The binder covers a patch of β-strands and adjoining loops on its target, a DUF3757 domain-containing protein. Small and polar side chains make up much of this surface, alongside a few hydrophobic ones and charges of both signs.

Target sequence: MKSALLAGVLAMVSLMDSTHAATSTCPPIQDIKQTEMANGGYRYEASYPDGRTWVGANLQATASYLTDSTFHDARYDATDQSVTCTYKGPMNNDASFSVRLKPVLDWNLLPIGDWKGTYCEAMEVAKCSFTHR

Starting sequence of the 68-residue minibinder: NIVREILRTLRSKDSPREKIRFLREAIRILRAIQEAAAQGEADPEMQQFLEDLEDFLYNLLAQAKRQQ

Folding the sequences together gives this model.
Amino acid sequence: MKSALLAGVLAMVSLMDSTHAATSTCPPIQDIKQTEMANGGYRYEASYPDGRTWVGANLQATASYLTDSTFHDARYDATDQSVTCTYKGPMNNDASFSVRLKPVLDWNLLPIGDWKGTYCEAMEVAKCSFTHR
Amino acid sequence: NIVREILRTLRSKDSPREKIRFLREAIRILRAIQEAAAQGEADPEMQQFLEDLEDFLYNLLAQAKRQQ
Repeated sequence: MKSALLAGVLAMVSLMDSTHAATSTCPPIQDIKQTEMANGGYRYEASYPDGRTWVGANLQATASYLTDSTFHDARYDATDQSVTCTYKGPMNNDASFSVRLKPVLDWNLLPIGDWKGTYCEAMEVAKCSFTHR
Repeated sequence: NIVREILRTLRSKDSPREKIRFLREAIRILRAIQEAAAQGEADPEMQQFLEDLEDFLYNLLAQAKRQQ
């Protein structure tokens, strides 16, 4: 294939990525899987559409942390280029877990959400939507 | 047990800011240990534990940031 055709295909792929910037959210809690760790506690994982995995761990967690928690907040950390999603049980800080995705490049909030800077506290993951490259 | 000592130290801190400072330093040290373990080809169970511990420290950091 000639270089001009390859360049045209790459440009078309780039344009499609630009015109379909995916709205991304923290994983809904029903998509999070837990695995008991050998030393106690639980590891948390959820698939991300680009093939990466949200990952987290809480060495103090019991199995009920996943079933009893609801989404609490999302935070972007530009130093780490990471998004952290936190899920909390009612009224107990020990009943929380987080998952993280990194790297998240060219992160941007969606204006119709509940972001205050790089922090978003909401009842639903959709209120903390963001875009990235 | 390192996990027990981390939790004891956190309980001794009087403020979220002090907890955050401790946790950031602990994460920094842990990353250095992970790098050394990878270079020294530590067994896979040890490397997995260090990764899980890092993720746990980040969960604790998120808790402390919420208390600010």

Helix 3 of the binder supplies most of the starting interface. Helix 1 reaches target Leu59 and Gln60, and Arg31 of helix 2 pairs with target Asp80. All structures and binding outcomes here are computational estimates, and none has been measured. Each step mutates the parent sequence, meaning the best design up to that point.

## Step 1: positions 49 and 56

Mutating phenylalanine 49 to lysine and phenylalanine 56 to methionine lowers predicted affinity, so the parent sequence stays. Both rings project from helix 3: Phe49 rests on target Asn39, and Phe56 on target Asn58, Leu59 and Gln60. The variant cannot be placed reliably, and either lost ring could be responsible.

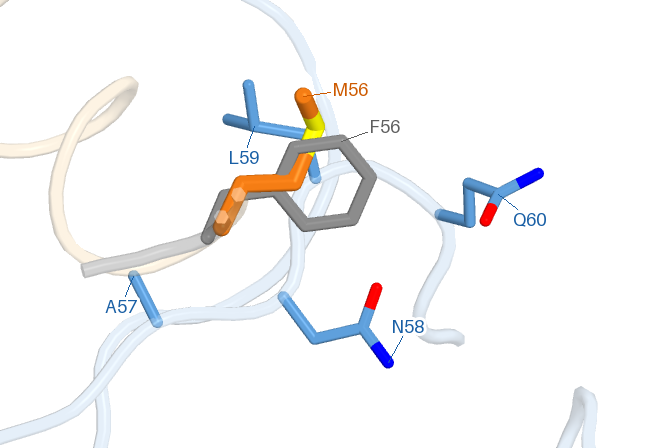
Phenylalanine 56 to methionine, overlaid on the parent pose, with the old side chain gray, the new one orange and target Ala57, Asn58, Leu59 and Gln60 blue. Only one of the repeated predictions is pictured each time, with dashes for its possible hydrogen bonds; the discussion ignores those that don't recur across predictions.

## Step 2: positions 48 and 56

With glutamine 48 to tyrosine and phenylalanine 56 to leucine, the design ranks lower and is dropped. Binder Gln48 only grazes target Arg43, and the new contacts are uncertain. Position 56 may prefer an aromatic ring, although neither this step nor the first isolates it.

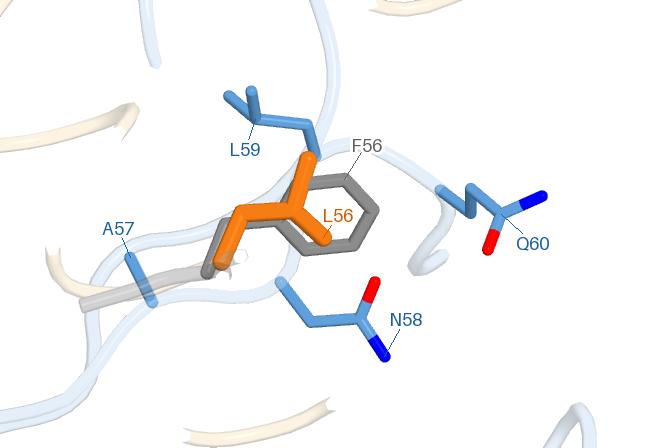
Phenylalanine 56 to leucine, overlaid on the parent pose beside target Ala57 through Gln60.

## Step 3: positions 56 and 58

Phenylalanine 56 to tyrosine together with tyrosine 58 to histidine gives higher predicted affinity, and both are carried forward. Binder Tyr56 lies against target Ala57, Asn58 and Leu59. Binder position 58 stays against target Arg100 and now hydrogen-bonds to it instead of to Asp80, while binder Gln48 settles onto target Arg43. The gain cannot be assigned to either mutation alone.

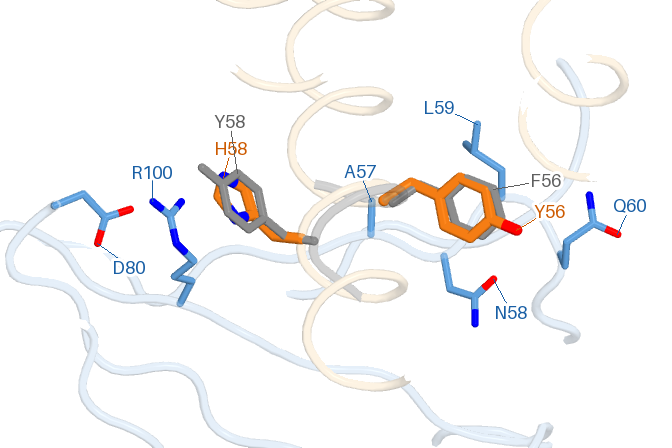
Phenylalanine 56 to tyrosine and tyrosine 58 to histidine, with target Ala57 through Gln60, Asp80 and Arg100.

## Step 4: position 56

The tyrosine 56 to tryptophan variant is predicted to bind more tightly and becomes the parent sequence. Its contacts shift from target Ala57, Asn58 and Leu59 to Asn58, Leu59 and Gln60. The broader indole ring plausibly covers this junction of strand and loop more fully.

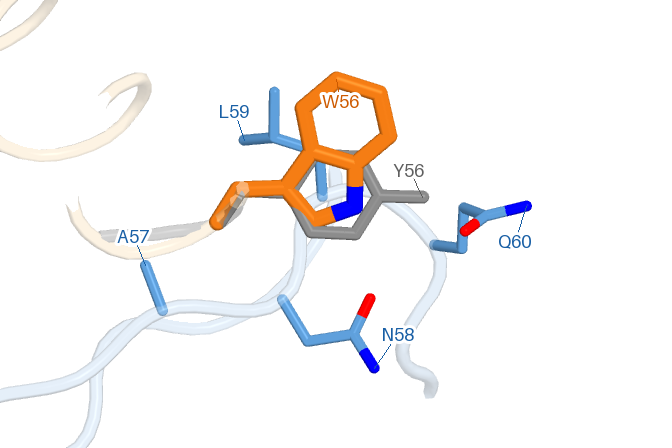
Tyrosine 56 to tryptophan, with target Ala57 through Gln60.

## Step 5: position 55

Changing aspartate 55 to glutamate leaves predicted affinity about the same, and aspartate is retained. The longer side chain keeps target Gly56 and Ala57, reaches Val55 and forms a salt bridge with Arg100. Binder Trp56 also gains a backbone hydrogen bond to target Ala57. However, binder Asn59 and Arg66 lose hydrogen bonds to the target's Ser98 backbone and Ser96, respectively, which may cancel the gains.

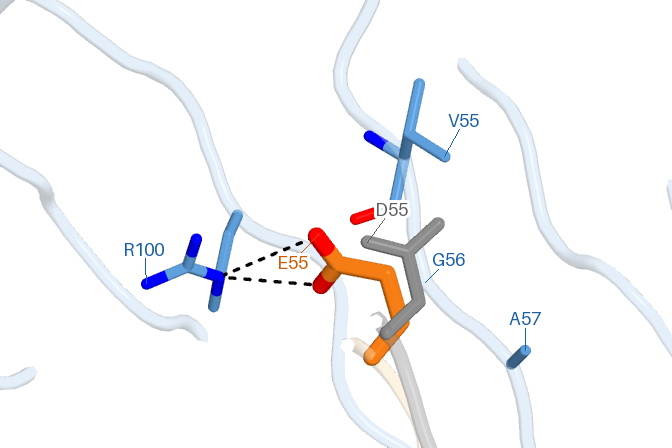
Aspartate 55 to glutamate, with target Val55, Gly56, Ala57 and Arg100.

## Step 6: position 62

Alanine 62 to threonine ranks far lower and is discarded. The alanine, in helix 3, just brushes target Thr84 and Thr86, whereas threonine presses against Thr86. Binder Asn59, Lys65 and Arg66 lose contacts with target Phe97, Arg75 and Ser96, respectively, suggesting that the branched side chain props the helix away from the strands.

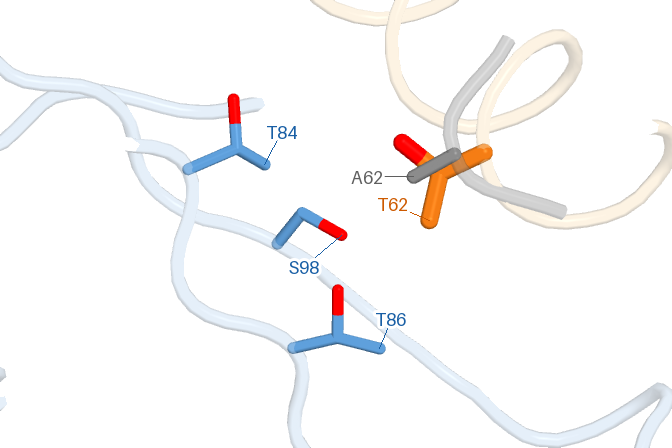
Alanine 62 to threonine, with target Thr84, Thr86 and Ser98.

## Step 7: position 58

Mutating histidine 58 to arginine makes predicted affinity much lower, so histidine stays. Arginine gains a salt bridge with target Asp80 but gives up the hydrogen bond to Arg100 and sets a positive charge beside it. Binder Lys65 also loses its salt bridge with target Asp77. Repulsion and these losses probably outweigh the new pairing.

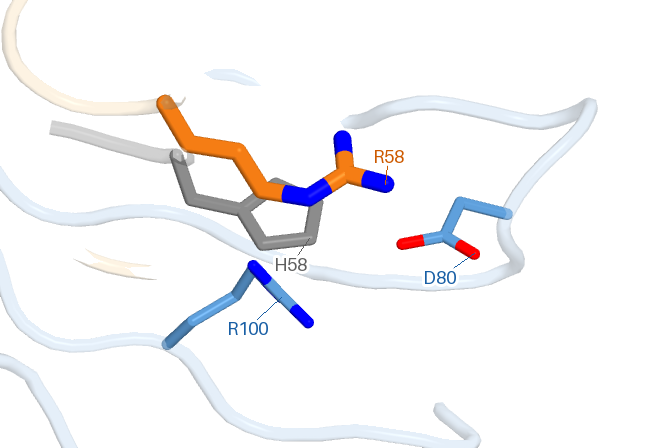
Histidine 58 to arginine, with target Asp80 and Arg100.

## Step 8: positions 60 and 65

The combination of leucine 60 to histidine and lysine 65 to glutamine is inferior by the score and is not kept. Binder His60 turns a faint contact with target Gln60 into a hydrogen bond. Binder Gln65 replaces a like-charge approach to target Arg75 with a hydrogen bond, but forfeits the salt bridge to Asp77. Losing that bridge or the leucine may cost more than the new bonds return.

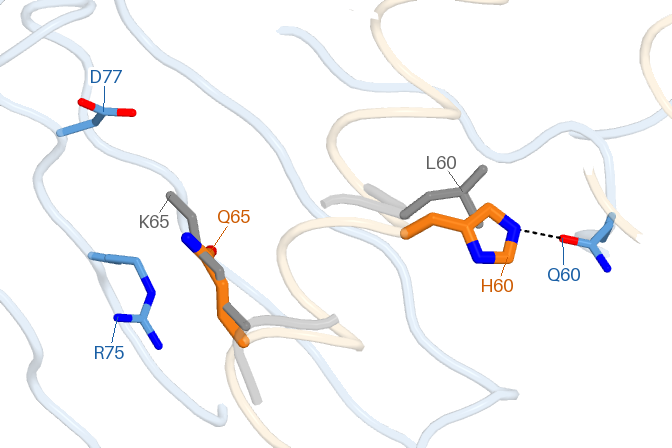
Leucine 60 to histidine and lysine 65 to glutamine, with target Gln60, Arg75 and Asp77.

## Step 9: positions 24 and 53

With arginine 24 to serine and leucine 53 to aspartate, the design is predicted to bind far more weakly, and the parent sequence stands. Binder Arg24, in helix 2, pairs with target Asp77, while Leu53 in helix 3 skims target Leu59. No dependable arrangement emerges for the variant. The missing salt bridge could matter, as could a charge disturbing the binder's own hydrophobic packing.

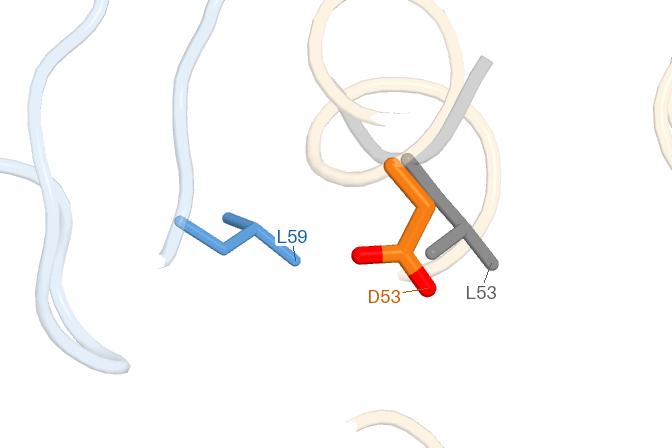
Leucine 53 to aspartate, overlaid on the parent pose near target Leu59.

## Step 10: positions 7 and 48

Leucine 7 to valine with glutamine 48 to methionine ranks far lower, and neither is adopted. In the parent sequence, Leu7 of helix 1 meets target Gln60, and Gln48 lies along target Arg43. The variant's placement is uncertain, so contacts cannot show which mutation is at fault.

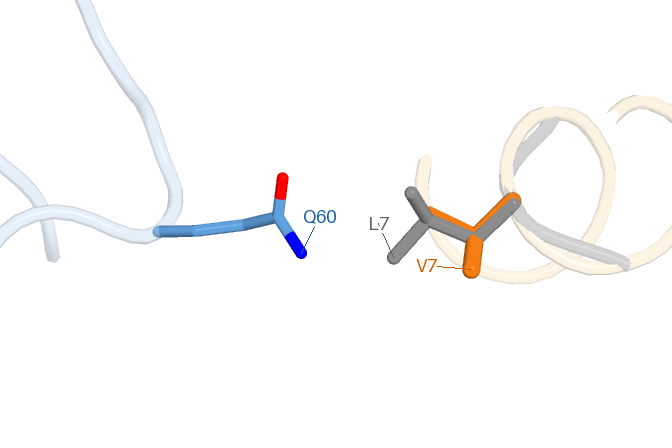
Leucine 7 to valine, overlaid on the parent pose near target Gln60.

## Step 11: position 59

Asparagine 59 to histidine is superior by the score and enters the parent sequence. The asparagine touches target Phe97 and hydrogen-bonds to Ser98. Histidine spreads across target Asn58, Ser96, Phe97 and Ser98, hydrogen-bonding to all but Phe97, although binder Arg66 loses its bond to target Ser96. A ring that both donates and accepts hydrogen bonds appears well suited to this polar patch.

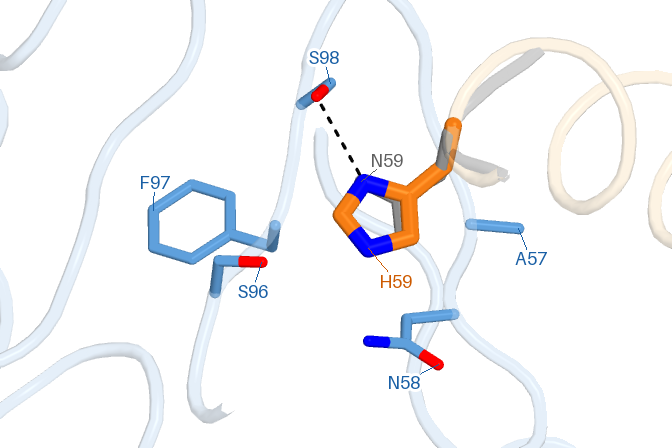
Asparagine 59 to histidine, with target Ala57, Asn58, Ser96, Phe97 and Ser98.

## Step 12: positions 7 and 66

Leucine 7 to valine and arginine 66 to asparagine together rank about level with the parent sequence, which is retained. Binder Val7 scarcely reaches target Gln60, though binder Val3 now meets target Leu59. Near the end of helix 3, Asn66 trades arginine's salt bridge to target Asp73 and contacts with Thr86 for hydrogen bonds to Asp73 and Arg75. Since valine is tolerated here, methionine 48 becomes the likelier cause of the drop in step 10, though the backgrounds differ.

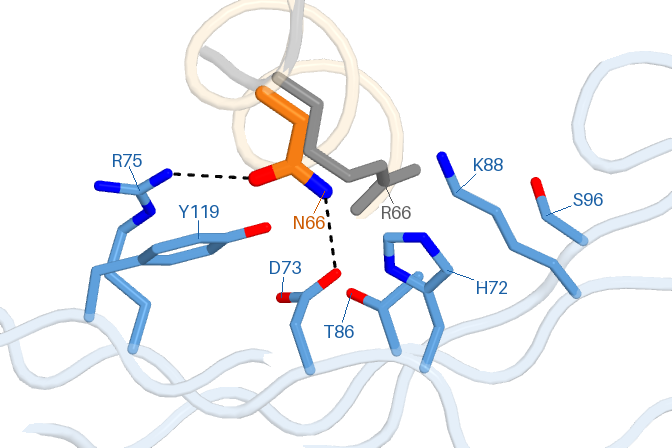
Arginine 66 to asparagine, with target residues including Asp73, Arg75, Thr86 and Lys88.

## Step 13: position 66

Alone, arginine 66 to asparagine leaves predicted affinity essentially unchanged, and arginine stays. Asparagine again hydrogen-bonds to target Asp73 and Arg75. These bonds, plus removal of a positive charge near target Lys88, may balance the lost salt bridge.

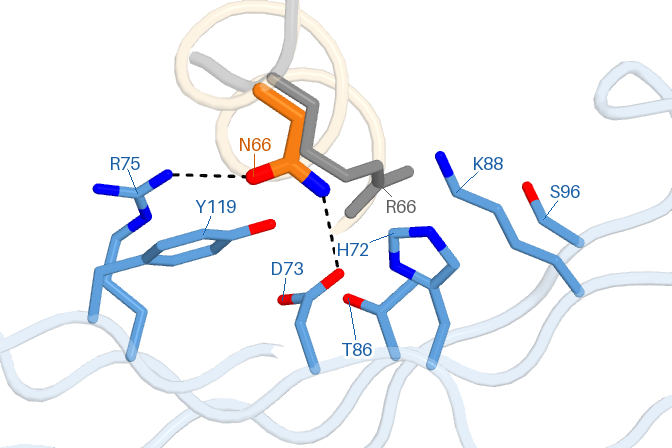
Arginine 66 to asparagine as a single mutation, near target Asp73, Arg75, Thr86 and Lys88.

## Step 14: position 52

The aspartate 52 to serine variant is predicted to bind much more weakly and is set aside. Binder Asp52 sits against target Met37 and forms a salt bridge with Arg43. The variant cannot be positioned with confidence, but short, neutral serine cannot supply that charge pairing, a likely reason for the drop.

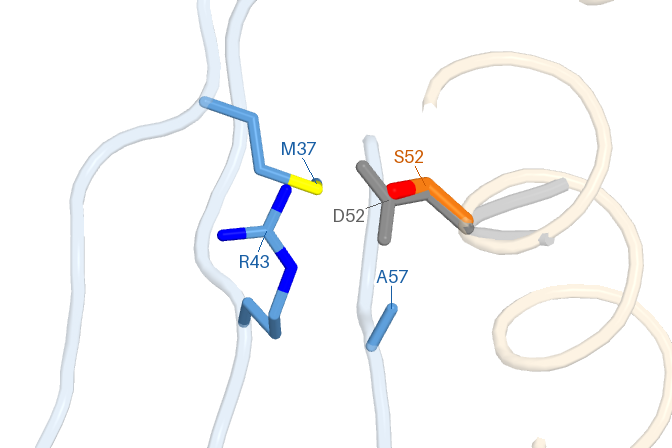
Aspartate 52 to serine, overlaid on the parent pose with target Met37, Arg43 and Ala57.

## Step 15: position 51

Glutamate 51 to valine is far inferior by the score, so glutamate remains. Binder Glu51 has no consistent partner on the target, and the variant's placement is unresolved, so contacts do not explain the result. Valine's poor helix propensity is one possible cause.

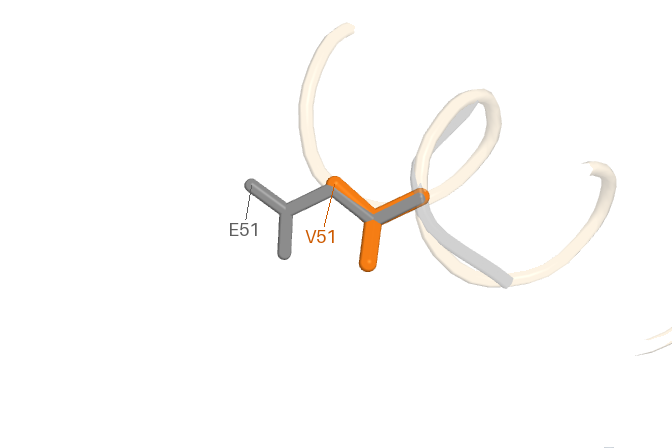
Glutamate 51 to valine, overlaid on the parent pose, with no target residue near enough to draw.

## Step 16: position 49

Phenylalanine 49 to histidine gives far lower predicted affinity and is rejected. Binder Phe49 leans on Asn39 in a target loop, while the variant yields no trustworthy model of the complex. Together with the lysine in step 1, this suggests that the position needs a hydrophobic side chain.

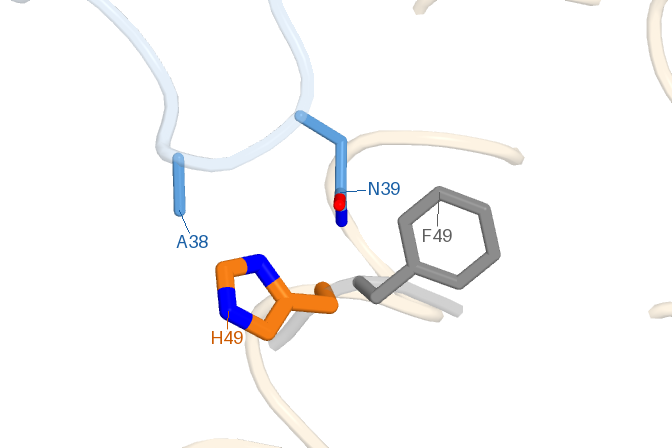
Phenylalanine 49 to histidine, overlaid on the parent pose with target Ala38 and Asn39.

## Final design and target preferences

The best design is that of step 11, which carries phenylalanine 56 to tryptophan, tyrosine 58 to histidine and asparagine 59 to histidine. It ranks far higher than the start, and its interface is predicted with confidence.

Final sequence: NIVREILRTLRSKDSPREKIRFLREAIRILRAIQEAAAQGEADPEMQQFLEDLEDWLHHLLAQAKRQQ

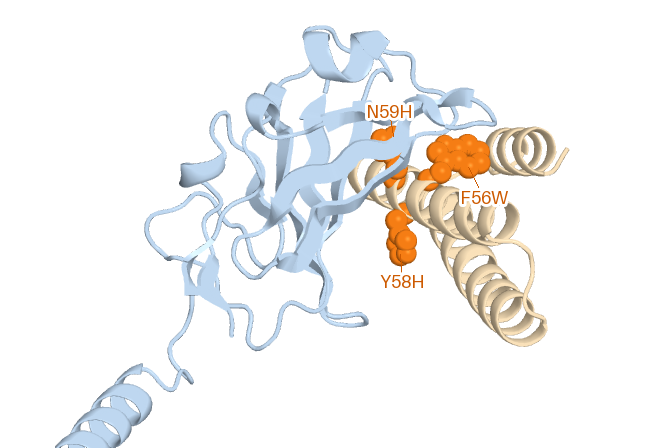
The whole final complex, with the target pale blue, the binder pale orange and side chains that differ from the start as orange spheres.

The predictions favor a binder helix that presents three rings: a large aromatic at 56 over target Asn58 through Gln60, histidine at 59 bonding to target Asn58, Ser96 and Ser98, and histidine at 58 beside target Arg100, though the last was introduced only alongside another mutation. Around these they favor hydrophobic Phe49 at target Asn39, acidic Asp52 at target Arg43, small Ala62 over target Thr86 and, less certainly, Lys65 paired with target Asp77. Binder position 55 accepts either acidic residue, and 66 accepts arginine or asparagine.

The predictions disfavor arginine at binder position 58, a polar residue at 49, loss of the charge at 52, added bulk at 62 and valine at 51. A new salt bridge or hydrogen bond does not reliably raise predicted affinity when existing contacts are given up for it.